# A nanobody for 3-hydroxyacyl-[acyl-carrier-protein] dehydratase

The target is 3-hydroxyacyl-[acyl-carrier-protein] dehydratase from Actinomycetes.

Target sequence: MSAVPAAIRAEVSVRPDDPVFAGHYPGFPILPGLFLLEYVHTTTGIEALPTAVDRVKFVRPVYPGDQVVLDIGFSRDGDEVRCDATASVDADVVAEFRLRYPEGAK

Starting nanobody, numbered sequentially rather than by an antibody scheme: QVQLVESGGGLVQAGGSLRLSCAASGSISSLNIMGWYRQAPGKQRELVAAIGFLGLAIYADSVKGRFTISRDNAKNTVYLQMNSLKPGDTAVYYCNLITYLDDEFLDYWGQGTQVTVSS

Structure prediction before any mutation:
């Protein structure tokens, strides 16, 4: 069995005073949910694009001031590498993702 | 550092179509989200559609089924195909790019392009 990448834990700090969010969502600033998915891919360090994004769940908004923890795990799924990621704030799940990468992707 | 150049706005009859384009240039991380926002007179700017580098797109409820966002990552260009246009779609449409660099969020905006839908 070919090795899969090691699990990764990463963080995103959403500064409470970041003006970029007020400009996008005046009156109720939030982190765009798509950012977390893109950040998961970037964090894997895998240059190849996923062959599939099987699961995208945005459970609740992320607000300025939140500290987001990403837990990223890998497993083999046939000839592909499966990446499962969970984003949480204070142990509350805020998003879940699943990506697939081609065999030998680097 | 990033410049956004929009094109494709104009005047169109209700029921018609327009295609907006926005090319991004400069130092652009692959960790980015591009999208379109719009602002009608007297209203707050609102999201129309956004798309990540991986190609996943989200849409405002008011445009689902009528508008399609896409991107060409090699050209750092985002497109908005707007079909079945209604007078309520009249607004200035702004291209946006959001990125995360050195633990900070950065955003860039285009100058805006007017879309006018006549009844």
């Amino acid at each position: 069995m070919s090795a899969v990448p090691a699990a990764i834990r990463a963080e995103v700090s959403v500064r409470p005073d970041d003006p970029v969010f007020a400009g996008h969502y005046p009156g109720f600033p939030i982190l765009p949910g798509l950012f977390l998915l893109e950040y998961v891919h970037t964090t894997t360090g895998i240059e190849a694009l996923p062959t599939a994004v099987d699961r995208v769940k945005f459970v609740r908004p992320v607000y300025p001031g939140d500290q987001v923890v990403l837990d990223i795990g890998f497993s083999r799924d046939g000839d592909e590498v499966r990446c499962d990621a969970t984003a949480s704030v204070d142990a509350d799940v805020v998003a879940e993702f699943r990506l697939r990468y081609p065999e030998g992707a680097k | 550092q990033v410049q956004l150049v929009e094109s494709g706005g104009g005047l169109v009859q209700a029921g018609g179509s327009l295609r907006l384009s926005c090319a991004a240039s400069g130092s652009i991380s692959s960790l980015n989200i591009m999208g379109w926002y719009r602002q009608a007179p007297g209203k707050q700017r609102e999201l129309v559609a956004a798309i990540g580098f991986l190609g996943l797109a989200i849409y405002a409820d008011s445009v689902k089924g009528r508008f399609t966002i896409s991107r060409d990552n090699a050209k750092n260009t985002v497109y908005l195909q707007m079909n079945s246009l209604k007078p309520g779609d009249t607004a200035v449409y702004y291209c946006n790019l959001i990125t995360y660099l050195d633990d900070e969020f950065l955003d860039y905006w285009g100058q805006g392009t007017q879309v006018t839908v006549s009844s």

All structures and binding effects described here come from computation, not from measurement.

## The CDR1 loop

With S30T, the binder likely ranks far below the running best, here the starting design. The binder's Ser30 only grazes the target's Glu38, yet with threonine in its place no reliable pose is found. So slight a contact does not explain the loss, though the branched side chain may suit the local shape of CDR1 poorly. Ser30 stays.

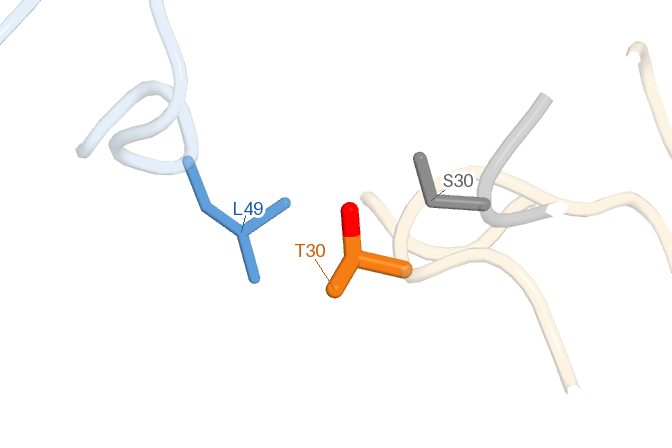
The S30T site with target Leu49, showing the old side chain in gray, the new one in orange and the target residue in blue. Dashes in these pictures mark polar contacts in a single prediction; some don't hold up in repeat predictions, and the text doesn't count them.

The I33G variant is predicted to lose much of its affinity. Ile33, also in CDR1, rests against Leu34 and Phe35 in a helical stretch of the target, whereas the glycine variant cannot be placed with confidence. Removing the side chain probably uncovers these hydrophobic residues and may also loosen the loop. Ile33 is retained.

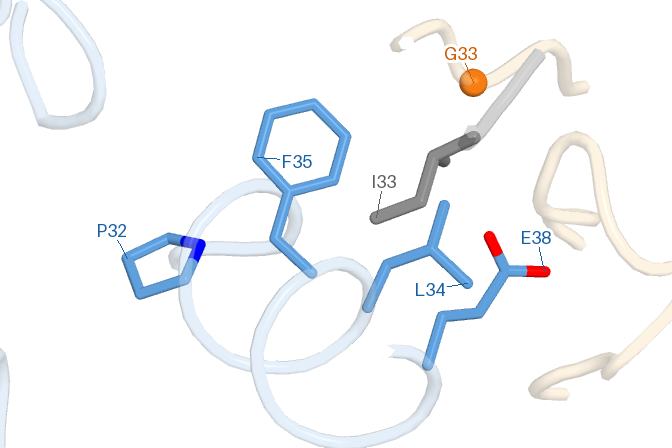
The I33G site with target Pro32, Leu34, Phe35 and Glu38.

## CDR3 around the target's Phe35

Versus the running best, the Y100R variant is probably the stronger binder in the prediction. Tyr100 of CDR3 lies against the target's Val12, Phe35 and Tyr39. Arginine keeps the contact with Phe35 and makes a hydrogen bond to the backbone of target Ser13. Elsewhere, binder Ile98 meets target Leu31, and binder Leu54 leaves target Leu37.

Arginine may suit this site because its aliphatic stem can cover an aromatic ring while its charged tip reaches polar groups or water. Y100R is carried forward.

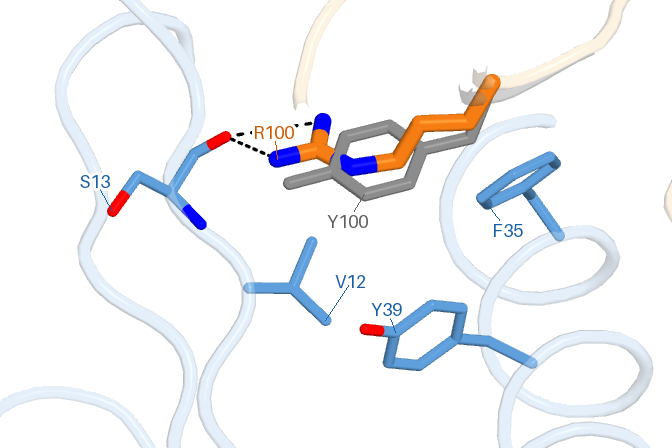
The Y100R site with target Val12, Ser13, Phe35 and Tyr39.

F105N, when placed in the running best, favorably shifts predicted binding. Phe105 of CDR3 touches the target's Asp18, Val20, Phe21 and Phe35. The smaller asparagine sits against Asp18, Pro19 and Phe35 and forms a hydrogen bond to Asp18. An amide is plausibly a better neighbor for this acidic residue than a phenyl ring is.

The surroundings adjust too. Binder Ile98 moves from target Leu31 to Pro19, binder Ile58 takes up target Leu31, and binder Leu54 returns to target Leu37. Binder Asp107 leaves target Val20, and Arg100 gives up its bond to target Ser13, which suggests that this bond is dispensable. F105N joins Y100R in the running best.

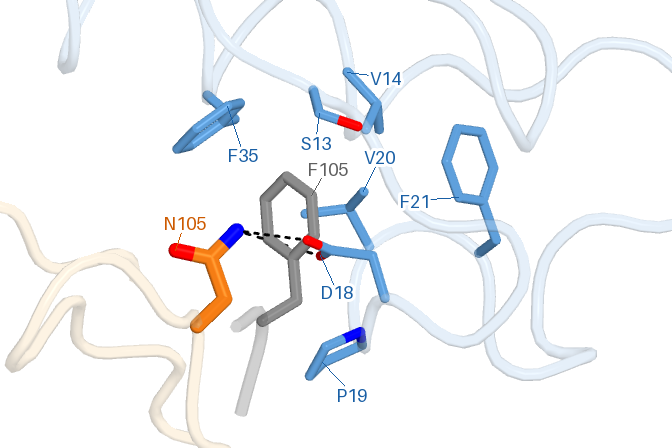
The F105N site with target residues including Asp18, Pro19, Val20, Phe21 and Phe35.

## Gly52 of CDR2 and Glu104 of CDR3

Binding after G52R is expected to be far weaker. The binder's Gly52 makes only glancing contact with the target's Leu34 and Glu38, and the arginine variant has no dependable pose. A glycine with little contact can look like spare room, but here it may be what lets CDR2 approach the target helix or adopt its shape. Gly52 stays.

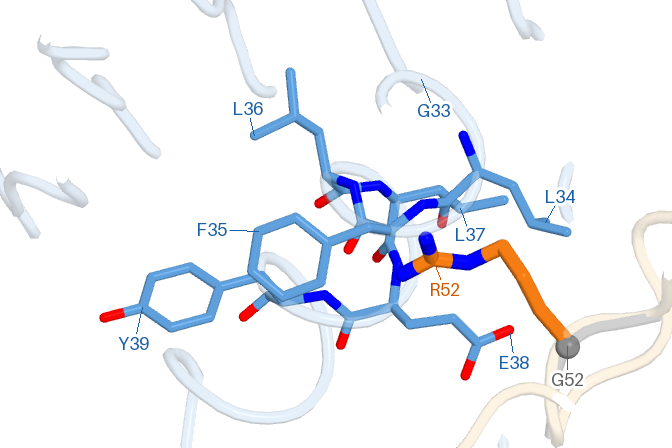
The G52R variant laid onto the earlier design's pose, with target residues Gly33 through Tyr39.

The binder bearing E104D is predicted to engage the target less tightly than the running best does. Glu104 of CDR3 forms a salt bridge with the target's Arg15, and aspartate forms one too, so the contacts do not account for the difference. With one methylene fewer, aspartate may reach the same partner at a less favorable angle. Glu104 is kept.

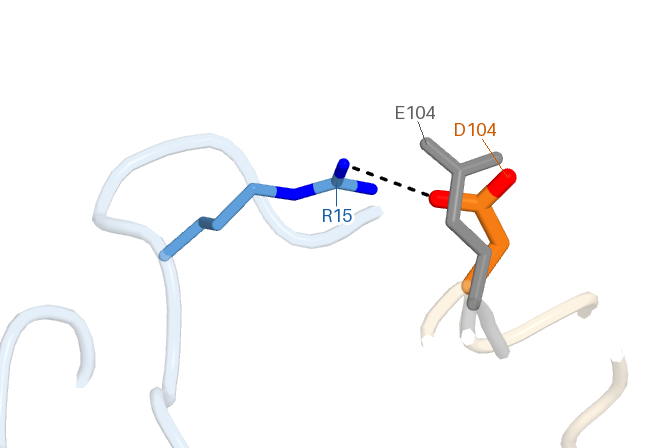
The E104D site with target Arg15.

## CDR1 and CDR2 along the target helix

With L31G, the binder is expected to rank far below the running best. The binder's Leu31, in CDR1, lies across the target's Phe35, Glu38 and Tyr39. Glycine offers only a backbone hydrogen bond to target Thr42, and the nanobody settles in a different position.

In that pose, binder Ile33 trades target Leu31 for Glu38, and framework Tyr37 meets target Pro19 and Val20. Binder Leu56 and Ile58 part from target Val56 and Ile30, respectively. The leucine side chain therefore seems to help position CDR2 as well as its own loop, and it is retained.

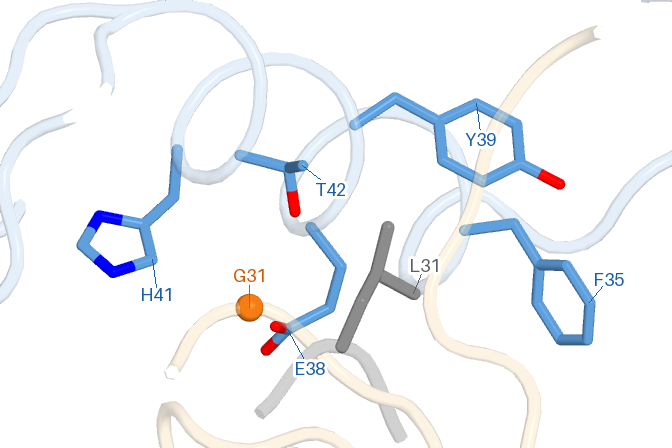
The L31G site with target Phe35, Glu38, Tyr39, His41 and Thr42.

Versus the running best, the L56V variant is predicted to be the stronger binder. Leu56 of CDR2 contacts the target's Leu34, Leu37 and Val56. Valine keeps all of these and adds target Val53. Helix and strand residues form a hydrophobic patch here, and the compact, beta-branched side chain apparently fits it better despite being smaller. L56V is carried forward with Y100R and F105N.

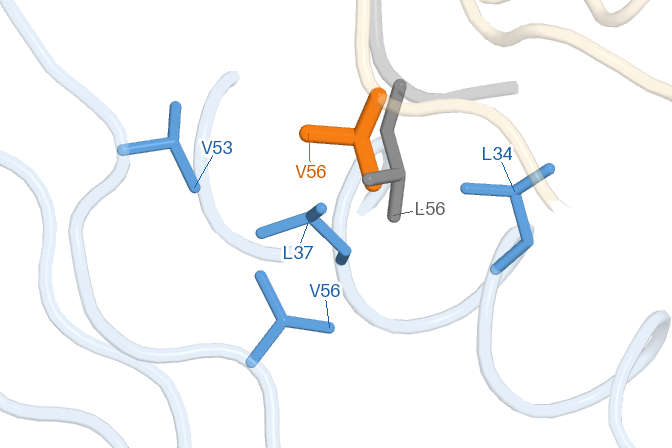
The binder's L56V site with target Leu34, Leu37, Val53 and Val56.

N32H, when placed in the running best, causes a large unfavorable shift in computed binding. Asparagine and histidine alike only brush the target's Glu38 from this CDR1 position, but the pose changes. Binder Leu31 loses target Phe35, and binder Ile33 loses target Leu31. In CDR3, Ile98 moves from target Pro19 to Phe35, and Arg100 gains a salt bridge with target Asp18.

Since both neighbors of position 32 lose hydrophobic contacts, Asn32 may serve to hold them in place in a way the bulkier ring cannot. The asparagine stays.

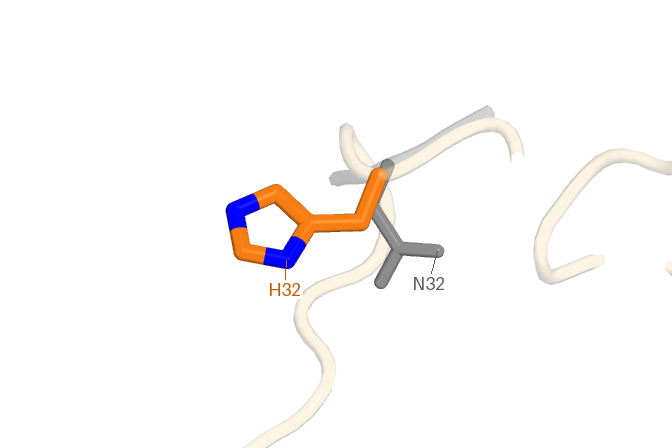
The N32H site, with no target residue near enough to be drawn.

Binding after L31M is predicted to be weaker. In the running best, binder Leu31 now touches the target's Thr42 as well as Phe35, Glu38 and Tyr39. Methionine keeps all but Thr42. Although it is also hydrophobic, its flexible, unbranched chain may fill the site less snugly and cost more to immobilize. The mutation is set aside.

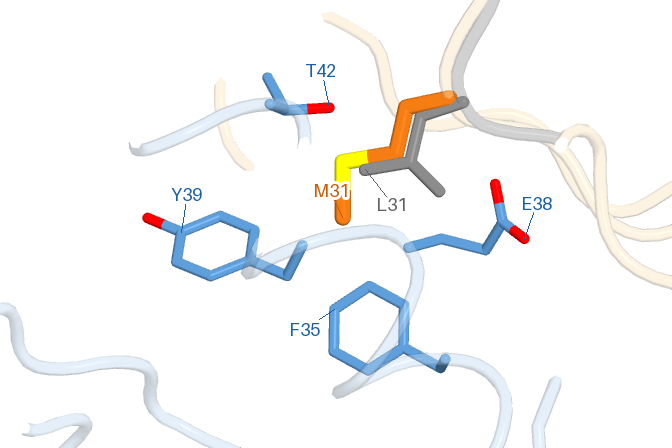
The L31M site with target Phe35, Glu38, Tyr39 and Thr42.

The binder bearing I58K is expected to engage the target far less tightly than the running best does. Ile58 of CDR2 nestles against the target's Ile30, Leu31 and Leu34, and with lysine no convincing pose emerges. These aliphatic side chains offer nothing to an ammonium group, so the cost of shielding a charge from water is a likely cause. Ile58 remains.

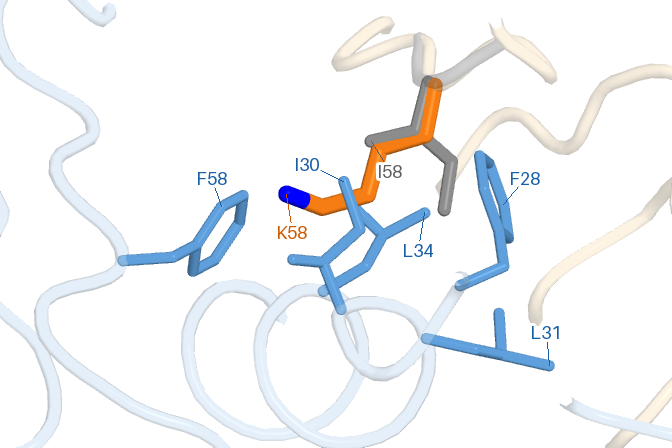
The I58K variant laid onto the earlier design's pose, with target Phe28, Ile30, Leu31, Leu34 and Phe58.

With G52L, the binder likely ranks far below the running best. Where binder Gly52 skims the target's Leu34 and Glu38, leucine leaves the complex without a trustworthy arrangement. An uncharged side chain thus fares much as arginine does, which points to bulk, or to the loss of glycine's backbone freedom, more than to charge. Gly52 is again retained.

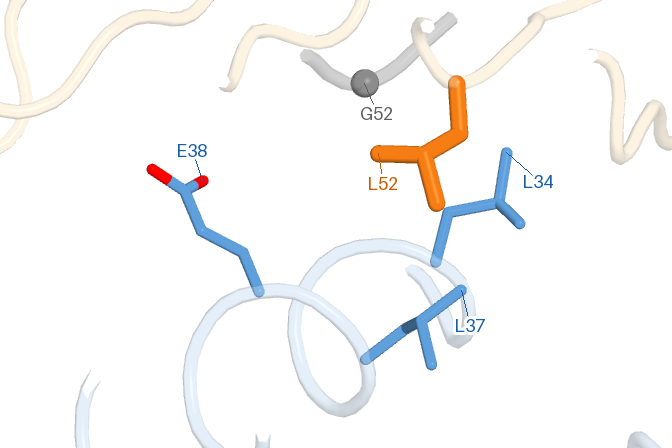
The G52L site with target Leu34, Leu37 and Glu38.

The L31F variant loses predicted affinity. Like leucine, phenylalanine contacts the target's Phe35, Glu38 and Tyr39, but it misses Thr42. Binder Ile33 switches from target Leu31 to Glu38, while Ile98 and Arg100 in CDR3 lose target Pro19 and Phe35, respectively. Framework Tyr37 gains a hydrogen bond to target His24 and a contact with Phe28. The larger ring seems to be accommodated at the expense of packing elsewhere, and leucine stays.

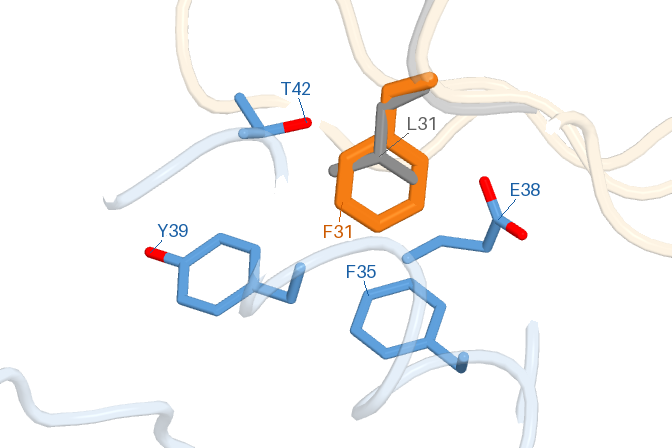
The L31F site with target Phe35, Glu38, Tyr39 and Thr42.

Versus the running best, the V56A variant is expected to be the weaker binder. The binder's Val56 fits among the target's Leu34, Leu37, Val53 and Val56, whereas alanine scarcely reaches the two leucines. A salt bridge between binder Glu104 and target Arg15 appears in this model but evidently does not compensate. Taken with L56V, this suggests a preferred size, with leucine too long and alanine too short. Valine is kept.

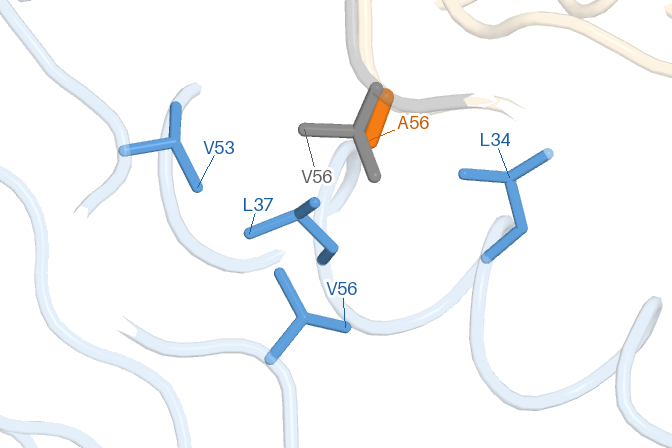
The binder's V56A site with target Leu34, Leu37, Val53 and Val56.

L31H, when placed in the running best, unfavorably shifts modelled binding. Histidine preserves leucine's contacts with the target's Phe35, Glu38, Tyr39 and Thr42, and it adds hydrogen bonds to Thr42 and the backbone of Tyr39. The contacts alone do not explain the decline.

A polar ring must shed water to enter the site, and the new bonds may not repay that cost. Touching Thr42 is clearly not enough, and the substitutions together suggest that both the shape and the nonpolar character of leucine matter. Binder Leu31 is retained.

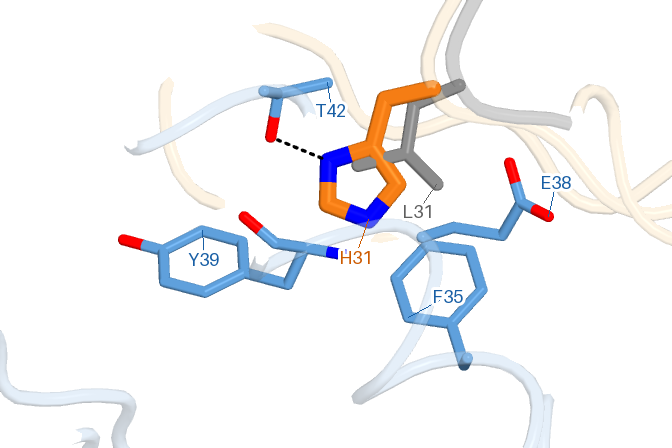
The L31H site with target Phe35, Glu38, Tyr39 and Thr42.

## Asp107 of CDR3 and Leu54 of CDR2

Binding after D107Y is computed to be weaker. The binder's Asp107 leans on the target's Pro19. Tyrosine covers both Pro19 and Val20 and forms hydrogen bonds to target Asp18 and the backbone of Val20. However, binder Ile98 loses Pro19, and binder Asn105 no longer packs against Asp18 or Pro19. The ring appears to compete for a surface that its CDR3 neighbors already use, and Asp107 stays.

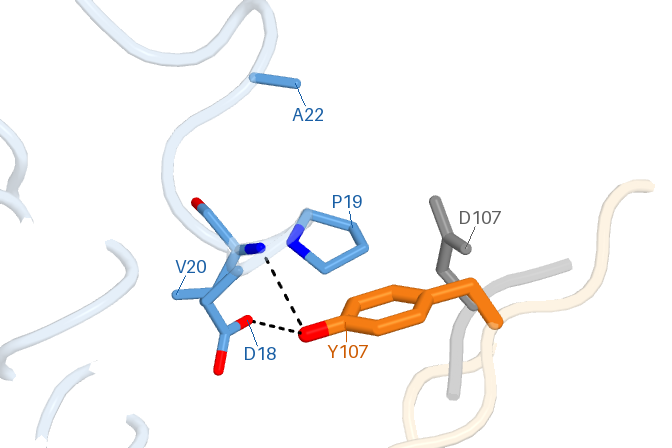
The D107Y site with target Asp18, Pro19, Val20 and Ala22.

The binder bearing L54Q is predicted to engage the target far less tightly than the running best does. Leu54 of CDR2 sits among the target's Leu37, Glu38, His41 and Pro50, with a backbone hydrogen bond to Glu38. Glutamine keeps both interactions with Glu38 and adds a hydrogen bond to target Thr42, but gives up the other contacts.

The nanobody also moves. Its Gly55 and Val56 gain backbone hydrogen bonds to target Glu38, while its Leu31 leaves target Phe35, Glu38 and Tyr39 for Arg15. Leu54 probably acts as a hydrophobic anchor that a polar side chain of similar size cannot replace, and it is kept.

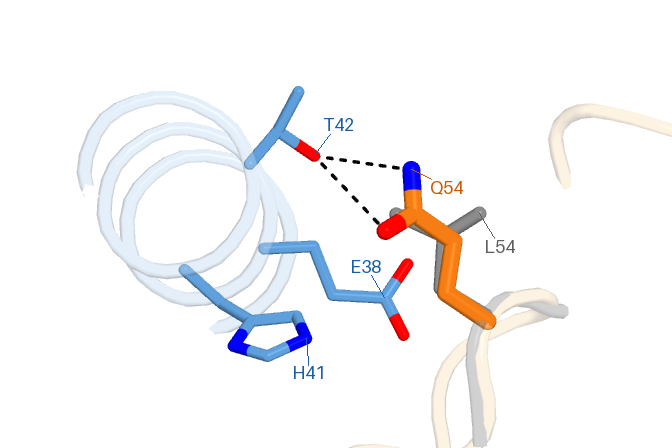
The L54Q site with target Glu38, His41 and Thr42, with the earlier binder laid onto the variant's pose.

With D107F, the binder likely ranks below the running best. Phenylalanine extends aspartate's contact with target Pro19 to include Val20, but binder Ile98 loses Pro19 and binder Asn105 loses its packing against target Asp18. The same losses occur with tyrosine, which implicates the aromatic bulk they share more than the hydroxyl group. Asp107 remains.

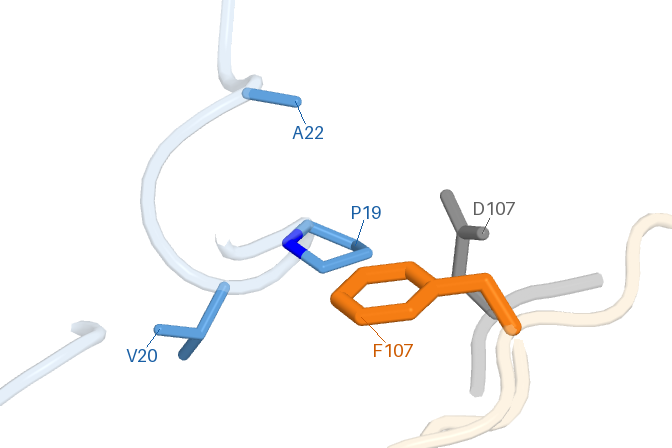
The D107F site with target Pro19, Val20 and Ala22.

## The interface as a whole

The best design overall carries L56V, Y100R and F105N. It is predicted to bind far better than the starting nanobody, and its interface is modelled with confidence.

Final sequence: QVQLVESGGGLVQAGGSLRLSCAASGSISSLNIMGWYRQAPGKQRELVAAIGFLGVAIYADSVKGRFTISRDNAKNTVYLQMNSLKPGDTAVYYCNLITRLDDENLDYWGQGTQVTVSS

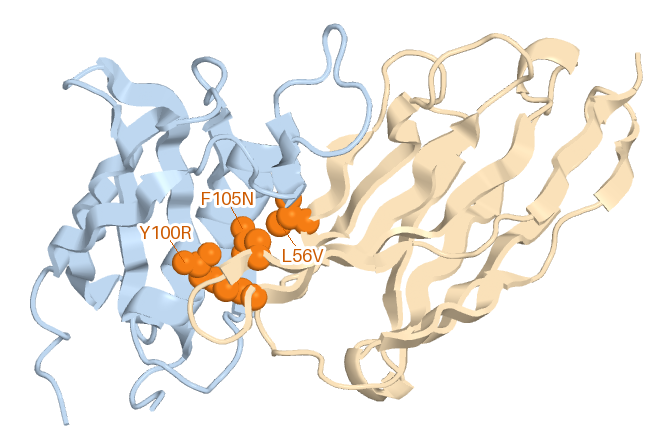
The whole final complex, with the target in pale blue, the binder in pale orange and the side chains changed by L56V, Y100R and F105N as orange spheres.

The predictions favor a binder that covers the target's helical surface from Ile30 to Thr42 with branched aliphatic side chains. CDR1 supplies leucine at position 31 and isoleucine at 33, while CDR2 supplies leucine at 54, valine at 56 and isoleucine at 58. Backbone hydrogen bonds from binder Phe53 and Leu54 to target Glu38 accompany this packing. The binder's Ser30, Asn32 and Gly52 make little contact, yet each is strongly preferred to the larger residues tried in its place.

In CDR3, the predictions favor polar side chains that also pack: arginine at 100 against target Phe35 and Tyr39, asparagine at 105 with its hydrogen bond to target Asp18, and aspartate at 107, which appears to leave room for binder Ile98 on target Pro19 and Val20. Glutamate is preferred to aspartate at 104, although its salt bridge comes and goes among the models.

They disfavor trimming the aliphatic anchors to glycine or alanine, replacing them with polar or charged residues, exchanging binder Leu31 for methionine or phenylalanine, and placing an aromatic ring at 107. On this target, a close fit that preserves neighboring contacts is predicted to count for more than added bulk or extra hydrogen bonds.